# Side-chain replacements in a nanobody against osmotically-inducible lipoprotein E

A lone aspartate stands out in the binding site on osmotically-inducible lipoprotein E from Enterobacterales: it is the only acidic residue on a surface rich in phenylalanine and tyrosine. The binder is a nanobody, numbered sequentially rather than by an antibody convention.

Target sequence: MRYTPFIIVPLLSACSFSFMKFDNDPLVQATYATNATKSSVIAAGGKPDSEMNVPEINGTCINYTLKKDAETMPFYVAFDENGNRKHYGYISCQQARAKGVFSQ

Starting nanobody: QVQLQESGGGLVQAGGSLRLSCAASGNIFEIIMAGWYRQAPGKERELVAGIASGGTAEYADSVKGRFTISRDNAKNTVYLQMNSLKPEDTAVYYCAVRAVLRGTGGPQYQYWGQGTQVTVSS

The two are predicted to dock like this:
């Protein structure tokens, strides 16, 4: 599904950027909720590919590989000790840590 | 209720640089993605650069290596650094932001700036 929230009638196509093509993925949409939790995200996305501890936020980070047609995209979600979502993005947990995401 | 305030456009010589800013104000819980679009006279509006929450950015082929999109989440501001400008970059540049608002639970809304003119003289 193309990125449809832009007001201008979208010209057709796969002209959208890669991450925009995955915006309507049920996992991604679940992470946008203001009260998203580890359990609600996993309920939407299923079993994560992997998980790591994130001591910086006293919590955890889970990795997914989003798939649509022939394309794939990494997606991570990080949670505090209570399971509340703190961070997410179209990279792996390991890349997020390397970029300093969890120390901010 | 969100408003976008664009700035940084203007007239510049070919080879020069400009930095556009898009400051979002209002009841924002989170900007989940943002983008810069441009429209030259007689042409369709085109997506130039986009950035997702978490900082992942992508660019149209015509601007790769010359333009950099960034965001400052504390200020709810999105930037477009435009280097090595060419006359064909002349257009009105529009900021678009998609956000979740405080107190709504999760619905996403999209907002557009009024646009800022960038003119690159040869």
């Amino acid at each position: 599904m193309r990125y449809t929230p832009f007001i201008i009638v979208p010209l057709l196509s796969a002209c959208s950027f890669s991450f925009m093509k995955f915006d309507n993925d049920p996992l991604v949409q679940a992470t946008y909720a203001t009260n998203a939790t580890k359990s609600s995200v996993i309920a939407a996305g299923g079993k994560p590919d992997s998980e790591m501890n994130v001591p910086e936020i006293n919590g955890t980070c889970i990795n997914y590989t989003l798939k649509k047609d022939a394309e794939t995209m990494p997606f991570y979600v990080a949670f505090d000790e209570n399971g509340n979502r703190k961070h997410y993005g179209y990279i792996s947990c390991q890349q997020a840590r390397a970029k300093g995401v969890f120390s901010q | 209720q969100v408003q976008l305030q664009e700035s940084g456009g203007g007239l510049v010589q070919a080879g020069g640089s400009l930095r556009l800013s898009c400051a979002a104000s209002g009841n924002i819980f989170e900007i989940i993605m943002a983008g810069w679009y441009r429209q030259a006279p007689g042409k369709e509006r085109e997506l130039v650069a986009g950035i997702a929450s978490g900082g992942t950015a992508e660019y149209a082929d015509s601007v790769k290596g010359r333009f950099t999109i960034s965001r400052d989440n504390a200020k709810n501001t999105v930037y477009l650094q435009m280097n090595s400008l060419k006359p064909e970059d002349t257009a009105v540049y529009y900021c678009a932001v998609r956000a979740v608002l405080r107190g709504t639970g999760g619905p996403q809304y999209q907002y557009w700036g009024q646009g800022t003119q960038v003119t690159v003289s040869s």

Structures and binding changes alike are computed predictions, not laboratory measurements. Each step makes replacements in the incumbent, the best design so far, and is compared with it.

## Step 1: S53Q/R98A

The binder's Ser53, in CDR2, rests against target Tyr88, while its Arg98, in CDR3, forms a salt bridge with target Asp23. The predicted effect of S53Q/R98A is strongly negative. No reliable binding pose emerges, perhaps because alanine cannot pair with the aspartate, though Gln53 may contribute.

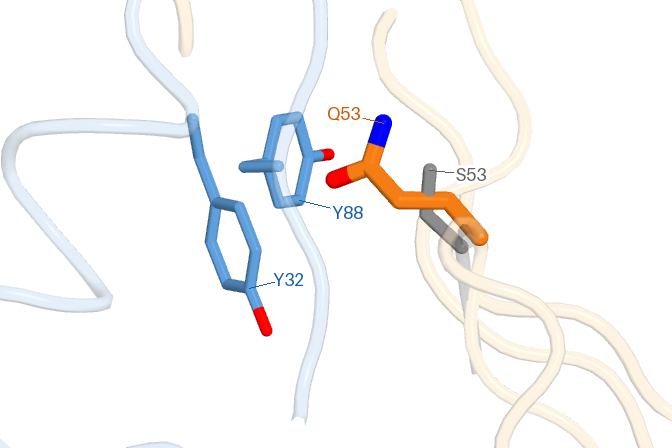
S53Q overlaid on the incumbent's pose, with the old side chain gray, the new one orange, and target Tyr32 and Tyr88 blue. Each close-up shows one of several predicted models, with close polar atoms joined by dashes; the description keeps to bonds found in a majority of the models.

## Step 2: E58S/R98Y

Arg98 now becomes tyrosine, and serine replaces CDR2's Glu58, which lies against target Phe17, Ser18 and Phe19 and hydrogen-bonds to the Ser18 backbone. The variant scores far below the incumbent. Its placement is uncertain, and either lost polar contact could be responsible.

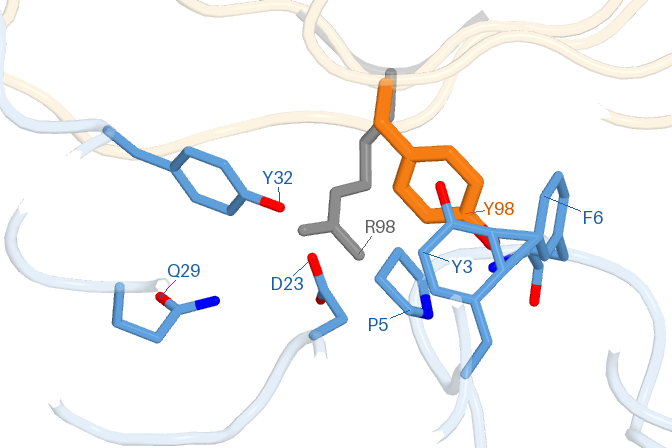
R98Y overlaid on the incumbent's pose, near target Phe6, Asp23, Gln29 and Tyr32.

## Step 3: E58V/Q110M

Valine replaces Glu58, and methionine replaces CDR3's Gln110, which touches target Phe6 and hydrogen-bonds to its backbone. The pair is predicted to be highly damaging. No dependable pose remains, possibly because neither hydrophobic side chain can reproduce the original hydrogen bonds.

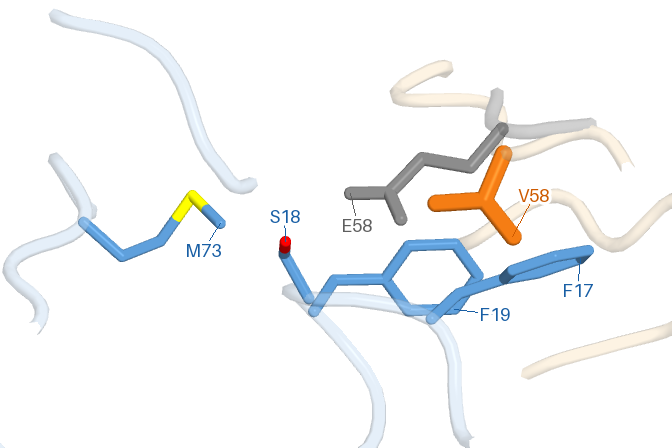
E58V overlaid on the incumbent's pose, beside target Phe17, Ser18, Phe19 and Met73.

## Step 4: E30M/G50M

Glu30, in CDR1, forms a salt bridge with target Arg85 and both packs against and hydrogen-bonds to target Tyr88. CDR2's Gly50 grazes target Phe17, Phe19 and Met20. With methionine at both positions, the design badly underperforms in silico. Its geometry is unresolved, leaving lost charge pairing and added bulk as candidate causes.

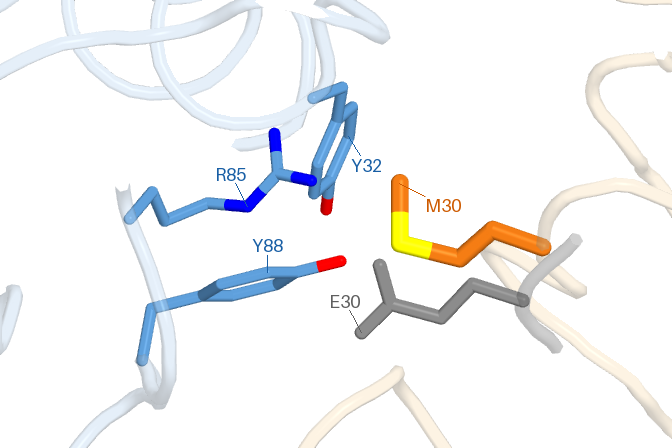
E30M with target Tyr32, Arg85 and Tyr88.

## Step 5: I32Y/G106K

The binder's Ile32, in CDR1, leans on target Tyr32, and CDR3's Gly106 brushes target Ala33 and Thr34. I32Y/G106K is predicted to destabilize the complex severely. Both replacements add volume, so crowding is plausible, but there is no trustworthy pose to confirm it.

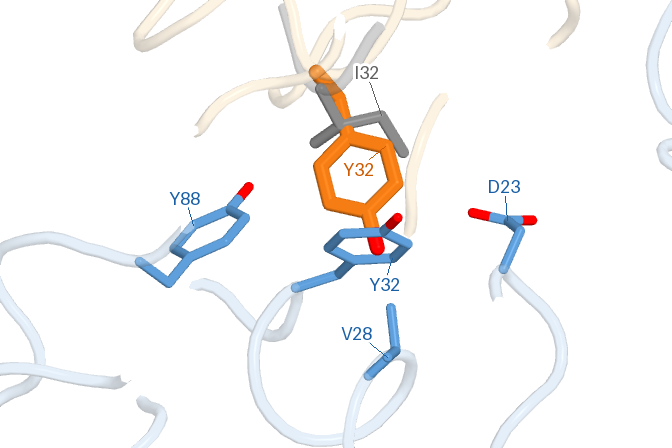
I32Y overlaid on the incumbent's pose, among target Asp23, Val28, Tyr32 and Tyr88.

## Step 6: R98S/V100I

Within CDR3, serine replaces the salt-bridging Arg98, and isoleucine replaces Val100, which only skims target Tyr32 and Thr34. The result scores far below the incumbent. The nanobody finds no clear position, and losing the charge seems a likelier cause than gaining one carbon.

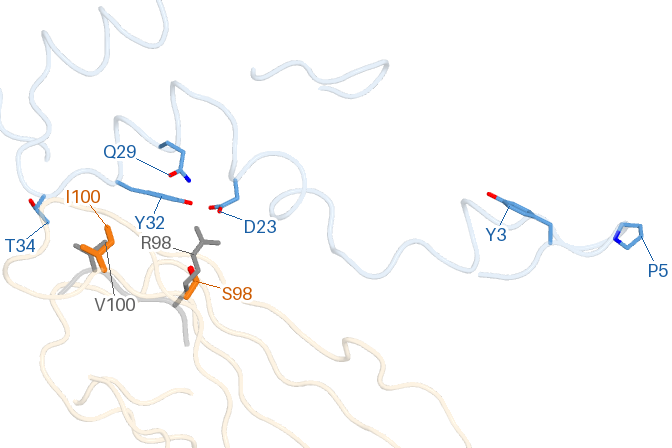
R98S/V100I with target Asp23, Gln29, Tyr32 and Thr34.

## Step 7: F29L/R98G

CDR1's Phe29, which sits against target Thr34, becomes leucine, while Arg98 becomes glycine. The predicted effect is sharply negative. No credible pose results; glycine offers target Asp23 no counter-charge and may loosen CDR3, while the share due to Leu29 is unknown.

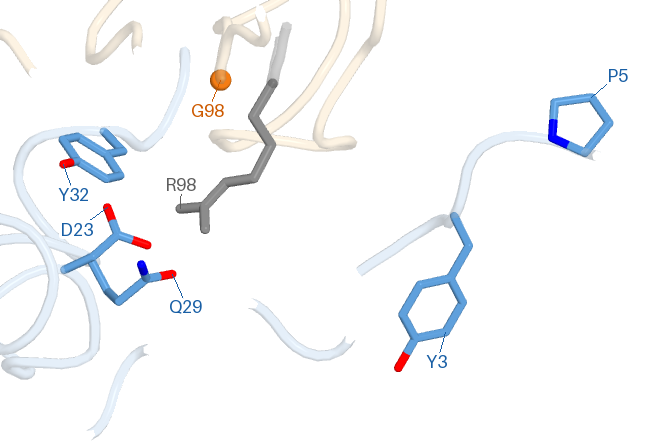
R98G with target Asp23, Gln29 and Tyr32.

## Step 8: E30M/A52L

Methionine again replaces Glu30, the partner of target Arg85, and leucine replaces CDR2's Ala52, which nestles against target Phe19 and Tyr90. The variant underperforms in silico by a wide margin. Its contacts cannot be assigned, but a charge is gone and leucine may be too large beside the two rings.

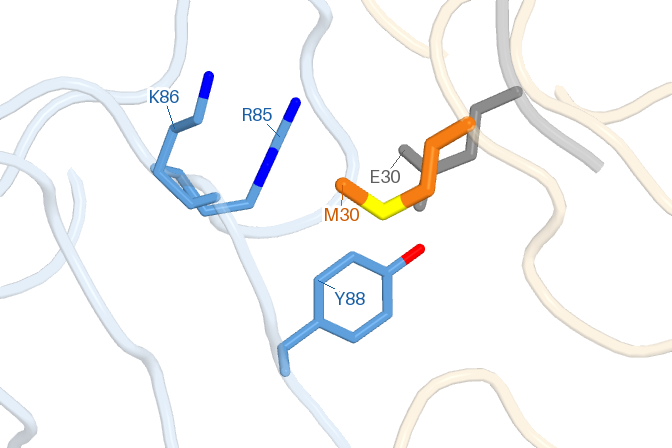
E30M with target Arg85, Lys86 and Tyr88.

## Step 9: E30Y/S53E

Binder residues Glu30 and Ser53 both touch target Tyr88, and E30Y/S53E effectively moves a carboxylate from one to the other. The move is predicted to be very damaging. No convincing pose forms, suggesting that the acid's location matters more than net charge.

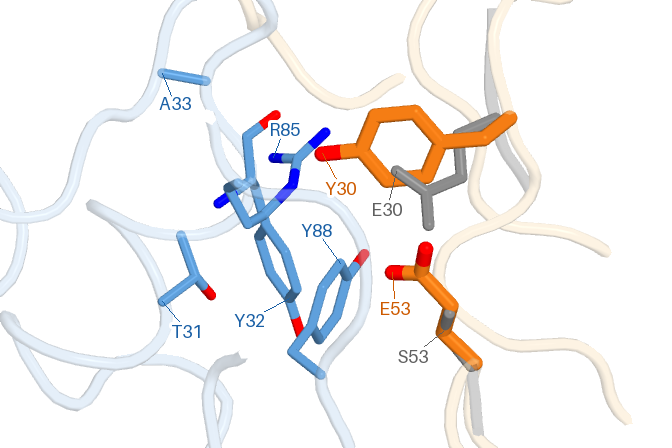
E30Y/S53E overlaid on the incumbent's pose, near target Tyr32, Arg85 and Tyr88.

## Step 10: Q108R/Q110I

CDR3's Gln108 hydrogen-bonds to target Gln29 and lies against target Tyr32, while its neighbor Gln110 holds target Phe6. Q108R/Q110I scores below the incumbent. The nanobody shifts, and neither new residue keeps a steady contact, plausibly because the glutamine amides help position the loop.

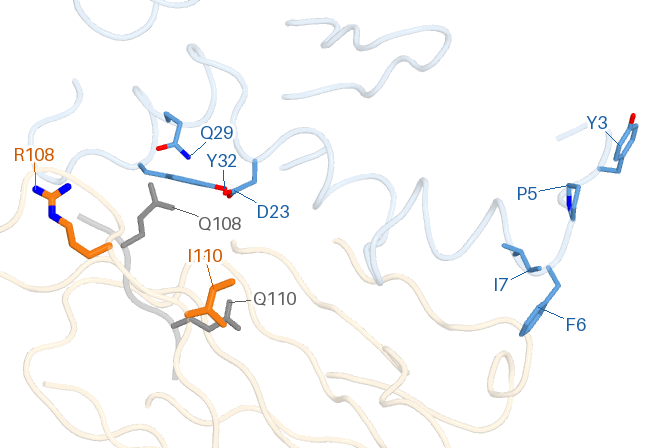
Q108R/Q110I with target Phe6, Asp23, Gln29 and Tyr32.

## Step 11: I32M/S53W

The binder's Ile32 and Ser53, which contact target Tyr32 and Tyr88 respectively, become methionine and tryptophan. This is predicted to destabilize the complex greatly, so the starting design remains the incumbent. Without a reliable pose, a poor fit for the bulky indole is only a conjecture.

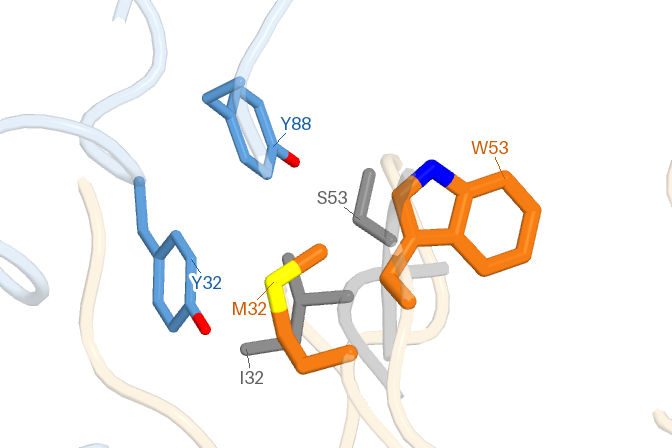
I32M/S53W with target Tyr32 and Tyr88.

## Step 12: S53K/G55D

In CDR2, lysine replaces Ser53 beside target Tyr88, and aspartate replaces Gly55, which has no lasting target contact. The predicted effect is positive, and the variant becomes the incumbent.

Lys53 still rests on Tyr88, and its backbone now hydrogen-bonds to that of target Tyr90. Asp55 makes no steady contact. Because the new bond joins main-chain atoms, a better-seated loop is a reasonable inference, though neither replacement can be credited alone.

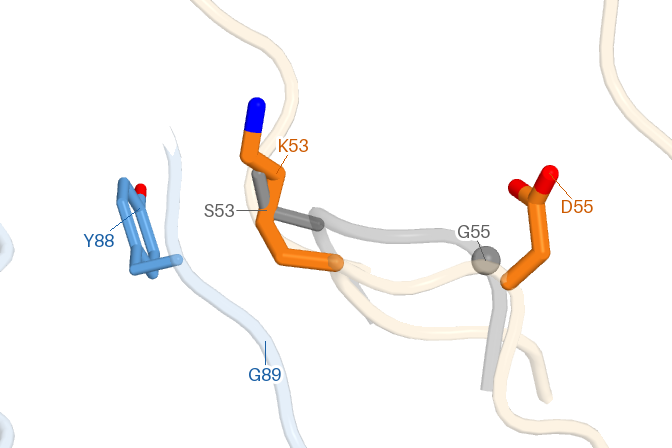
S53K/G55D with target Tyr88 and Gly89.

## Step 13: G50M/G105Q

Methionine replaces Gly50, at the fringe of target Phe17 and Phe19. Glutamine replaces CDR3's Gly105, whose backbone hydrogen-bonds to both the main chain and side chain of target Thr34. The design scores far below the new incumbent.

Met50 packs against target Phe17, Phe19 and Met20. Gln105 keeps the main-chain bond and trades the other for one to target Asn35, while binder Glu58 and Thr104 gain hydrogen bonds to target Phe19 and Thr34, respectively. These contacts do not explain the loss: a busier interface need not be a better one.

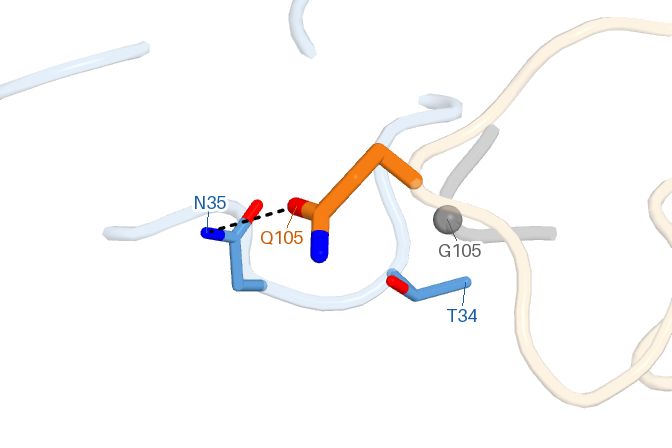
G105Q with target Thr34 and Asn35.

## Step 14: T56F/Q110F

CDR2's Thr56 touches target Tyr90 and hydrogen-bonds to its backbone, whereas binder Gln110 has no persistent contact in this incumbent. Phenylalanine at both positions is predicted to be severely damaging.

Phe56 gives up the hydrogen bond to pack against target Phe19 and Met73, and Phe110 finds no partner. In CDR3, Gly105 loses a bond to target Thr34 and Gln108 leaves target Tyr32, so disturbance of that loop may outweigh the new packing.

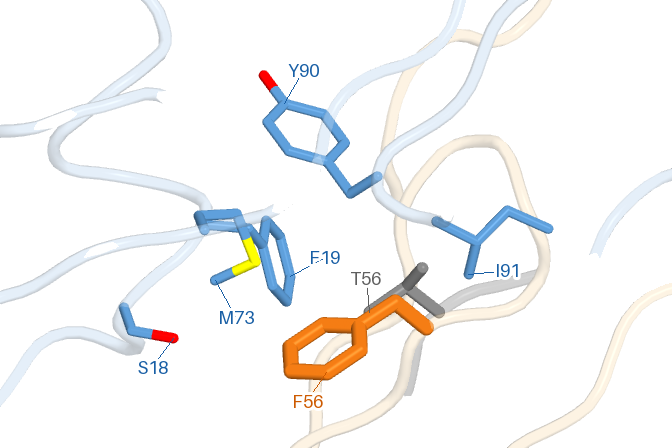
T56F with target Phe19, Met73, Tyr90 and Ile91.

## Step 15: G54V/R98E

Valine replaces CDR2's Gly54, which lightly contacts target Tyr88, Gly89, Ile91 and Lys99, and glutamate replaces Arg98 opposite target Asp23. The predicted effect is strongly negative. No pose is well supported; the two carboxylates would probably repel, and valine may also strain CDR2.

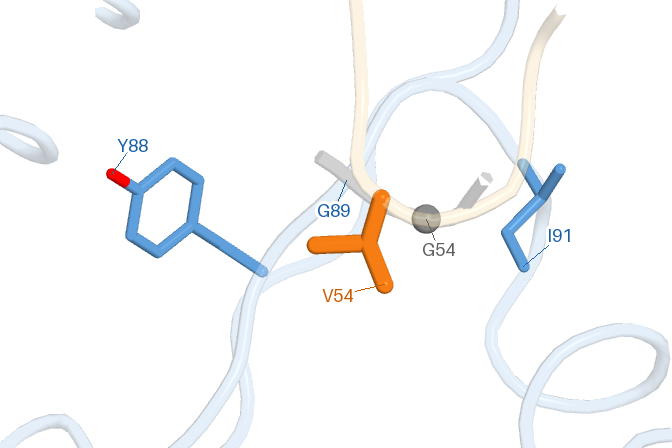
G54V overlaid on the incumbent's pose, beside target Tyr88, Gly89 and Ile91.

## Step 16: K53S/V100I

Binder Lys53, in contact with target Tyr88 and Tyr90, reverts to serine, while Val100, at the edge of target Tyr32 and Thr34, becomes isoleucine. The combination underperforms in silico.

Ser53 retains the packing and the backbone bond, so neither requires lysine. Ile100 now presses on target Tyr32, but binder Gly105 loses its main-chain bond to target Thr34, suggesting an unfavorable nudge to CDR3.

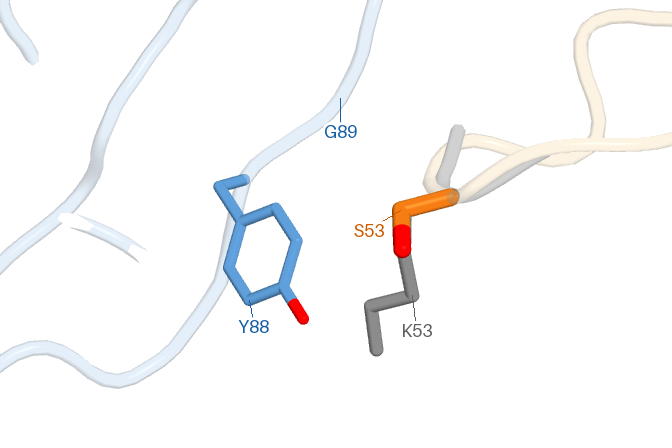
K53S with target Tyr88 and Gly89.

## Step 17: M33F/T56Y

Phenylalanine replaces CDR1's Met33, which lies against target Phe19 and Asp23, and tyrosine replaces Thr56, the hydrogen-bond partner of target Tyr90. The pair is predicted to stabilize the complex and is carried forward.

Phe33 contacts target Phe19, Met20 and Asp23, while Tyr56 exchanges the hydrogen bond for packing against target Phe19 and Met73. The rings probably cover this hydrophobic patch more fully. Phe56 makes similar contacts in step 14, so the different outcome may reflect the accompanying replacements or the tyrosine hydroxyl.

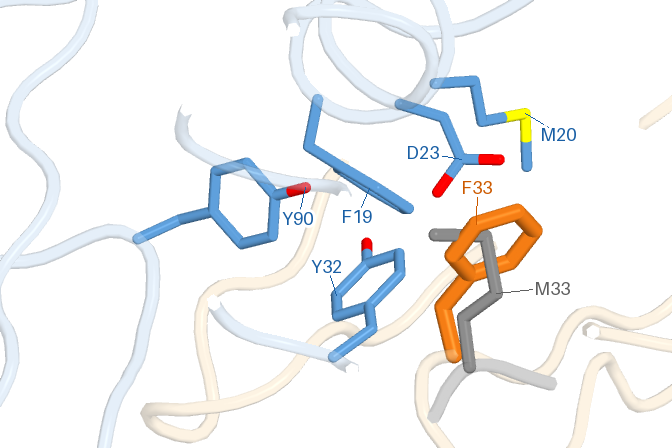
M33F with target Phe19, Met20, Asp23, Tyr32 and Tyr90.

## Step 18: K53G/R98K

Glycine replaces binder Lys53, whose side chain rests on target Tyr88, and lysine replaces Arg98, which packs and pairs with target Asp23. The variant outperforms the incumbent in silico and takes its place.

Lys98 preserves the salt bridge. Gly53 gives up the packing but keeps its backbone bond to target Tyr90. The backbone of binder Gly54 now bonds to that of target Tyr88, and the backbones of Gly54 and Asp55 both engage target Lys99, although binder Glu58 loses a hydrogen bond to target Ser18. Glycine may let CDR2 settle closer to the target strand, but its effect cannot be separated from that of Lys98.

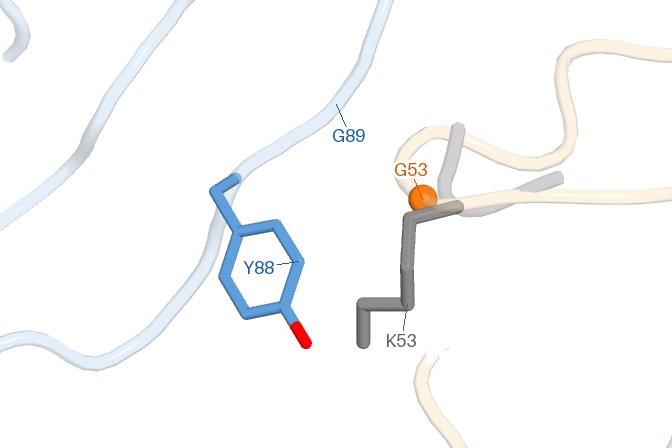
K53G with target Tyr88 and Gly89.

## The resulting design: M33F/S53G/G55D/T56Y/R98K

The best design overall accumulates steps 12, 17 and 18. It scores far above the starting nanobody, and its interface is predicted with confidence.

Final nanobody: QVQLQESGGGLVQAGGSLRLSCAASGNIFEIIFAGWYRQAPGKERELVAGIAGGDYAEYADSVKGRFTISRDNAKNTVYLQMNSLKPEDTAVYYCAVKAVLRGTGGPQYQYWGQGTQVTVSS

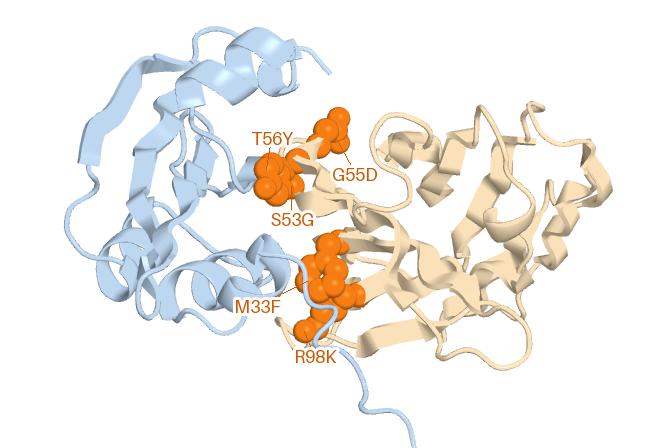
The whole final complex, with the target pale blue, the binder pale orange and side chains that differ from the start as orange spheres.

## What this target wants from a binder

The predictions favor complementary charges at two binder positions: lysine or arginine at 98 for target Asp23, and glutamate at 30 for target Arg85 and Tyr88. They also favor aromatic rings at binder positions 33 and 56, which join Leu47, Ala52 and Glu58 over the target patch formed by Phe17, Phe19, Met20, Met73 and Tyr90.

Elsewhere, the modelled interface relies heavily on the main chain. A compact Gly53, Gly54 and Asp55 segment in CDR2 bonds to target Tyr88, Tyr90 and Lys99. Binder Gly105 and Phe29 hold target Thr34, while binder Ile32 and Gln108 pack against target Tyr32.

Because every replacement is tested in a pair, single-position rules remain inferences. With that caution, the predictions argue against removing either charge, adding bulk at binder positions 32, 50, 52 or 54, stripping the hydrogen-bonding groups from Glu58 or Gln108, and pulling CDR3 away from target Thr34.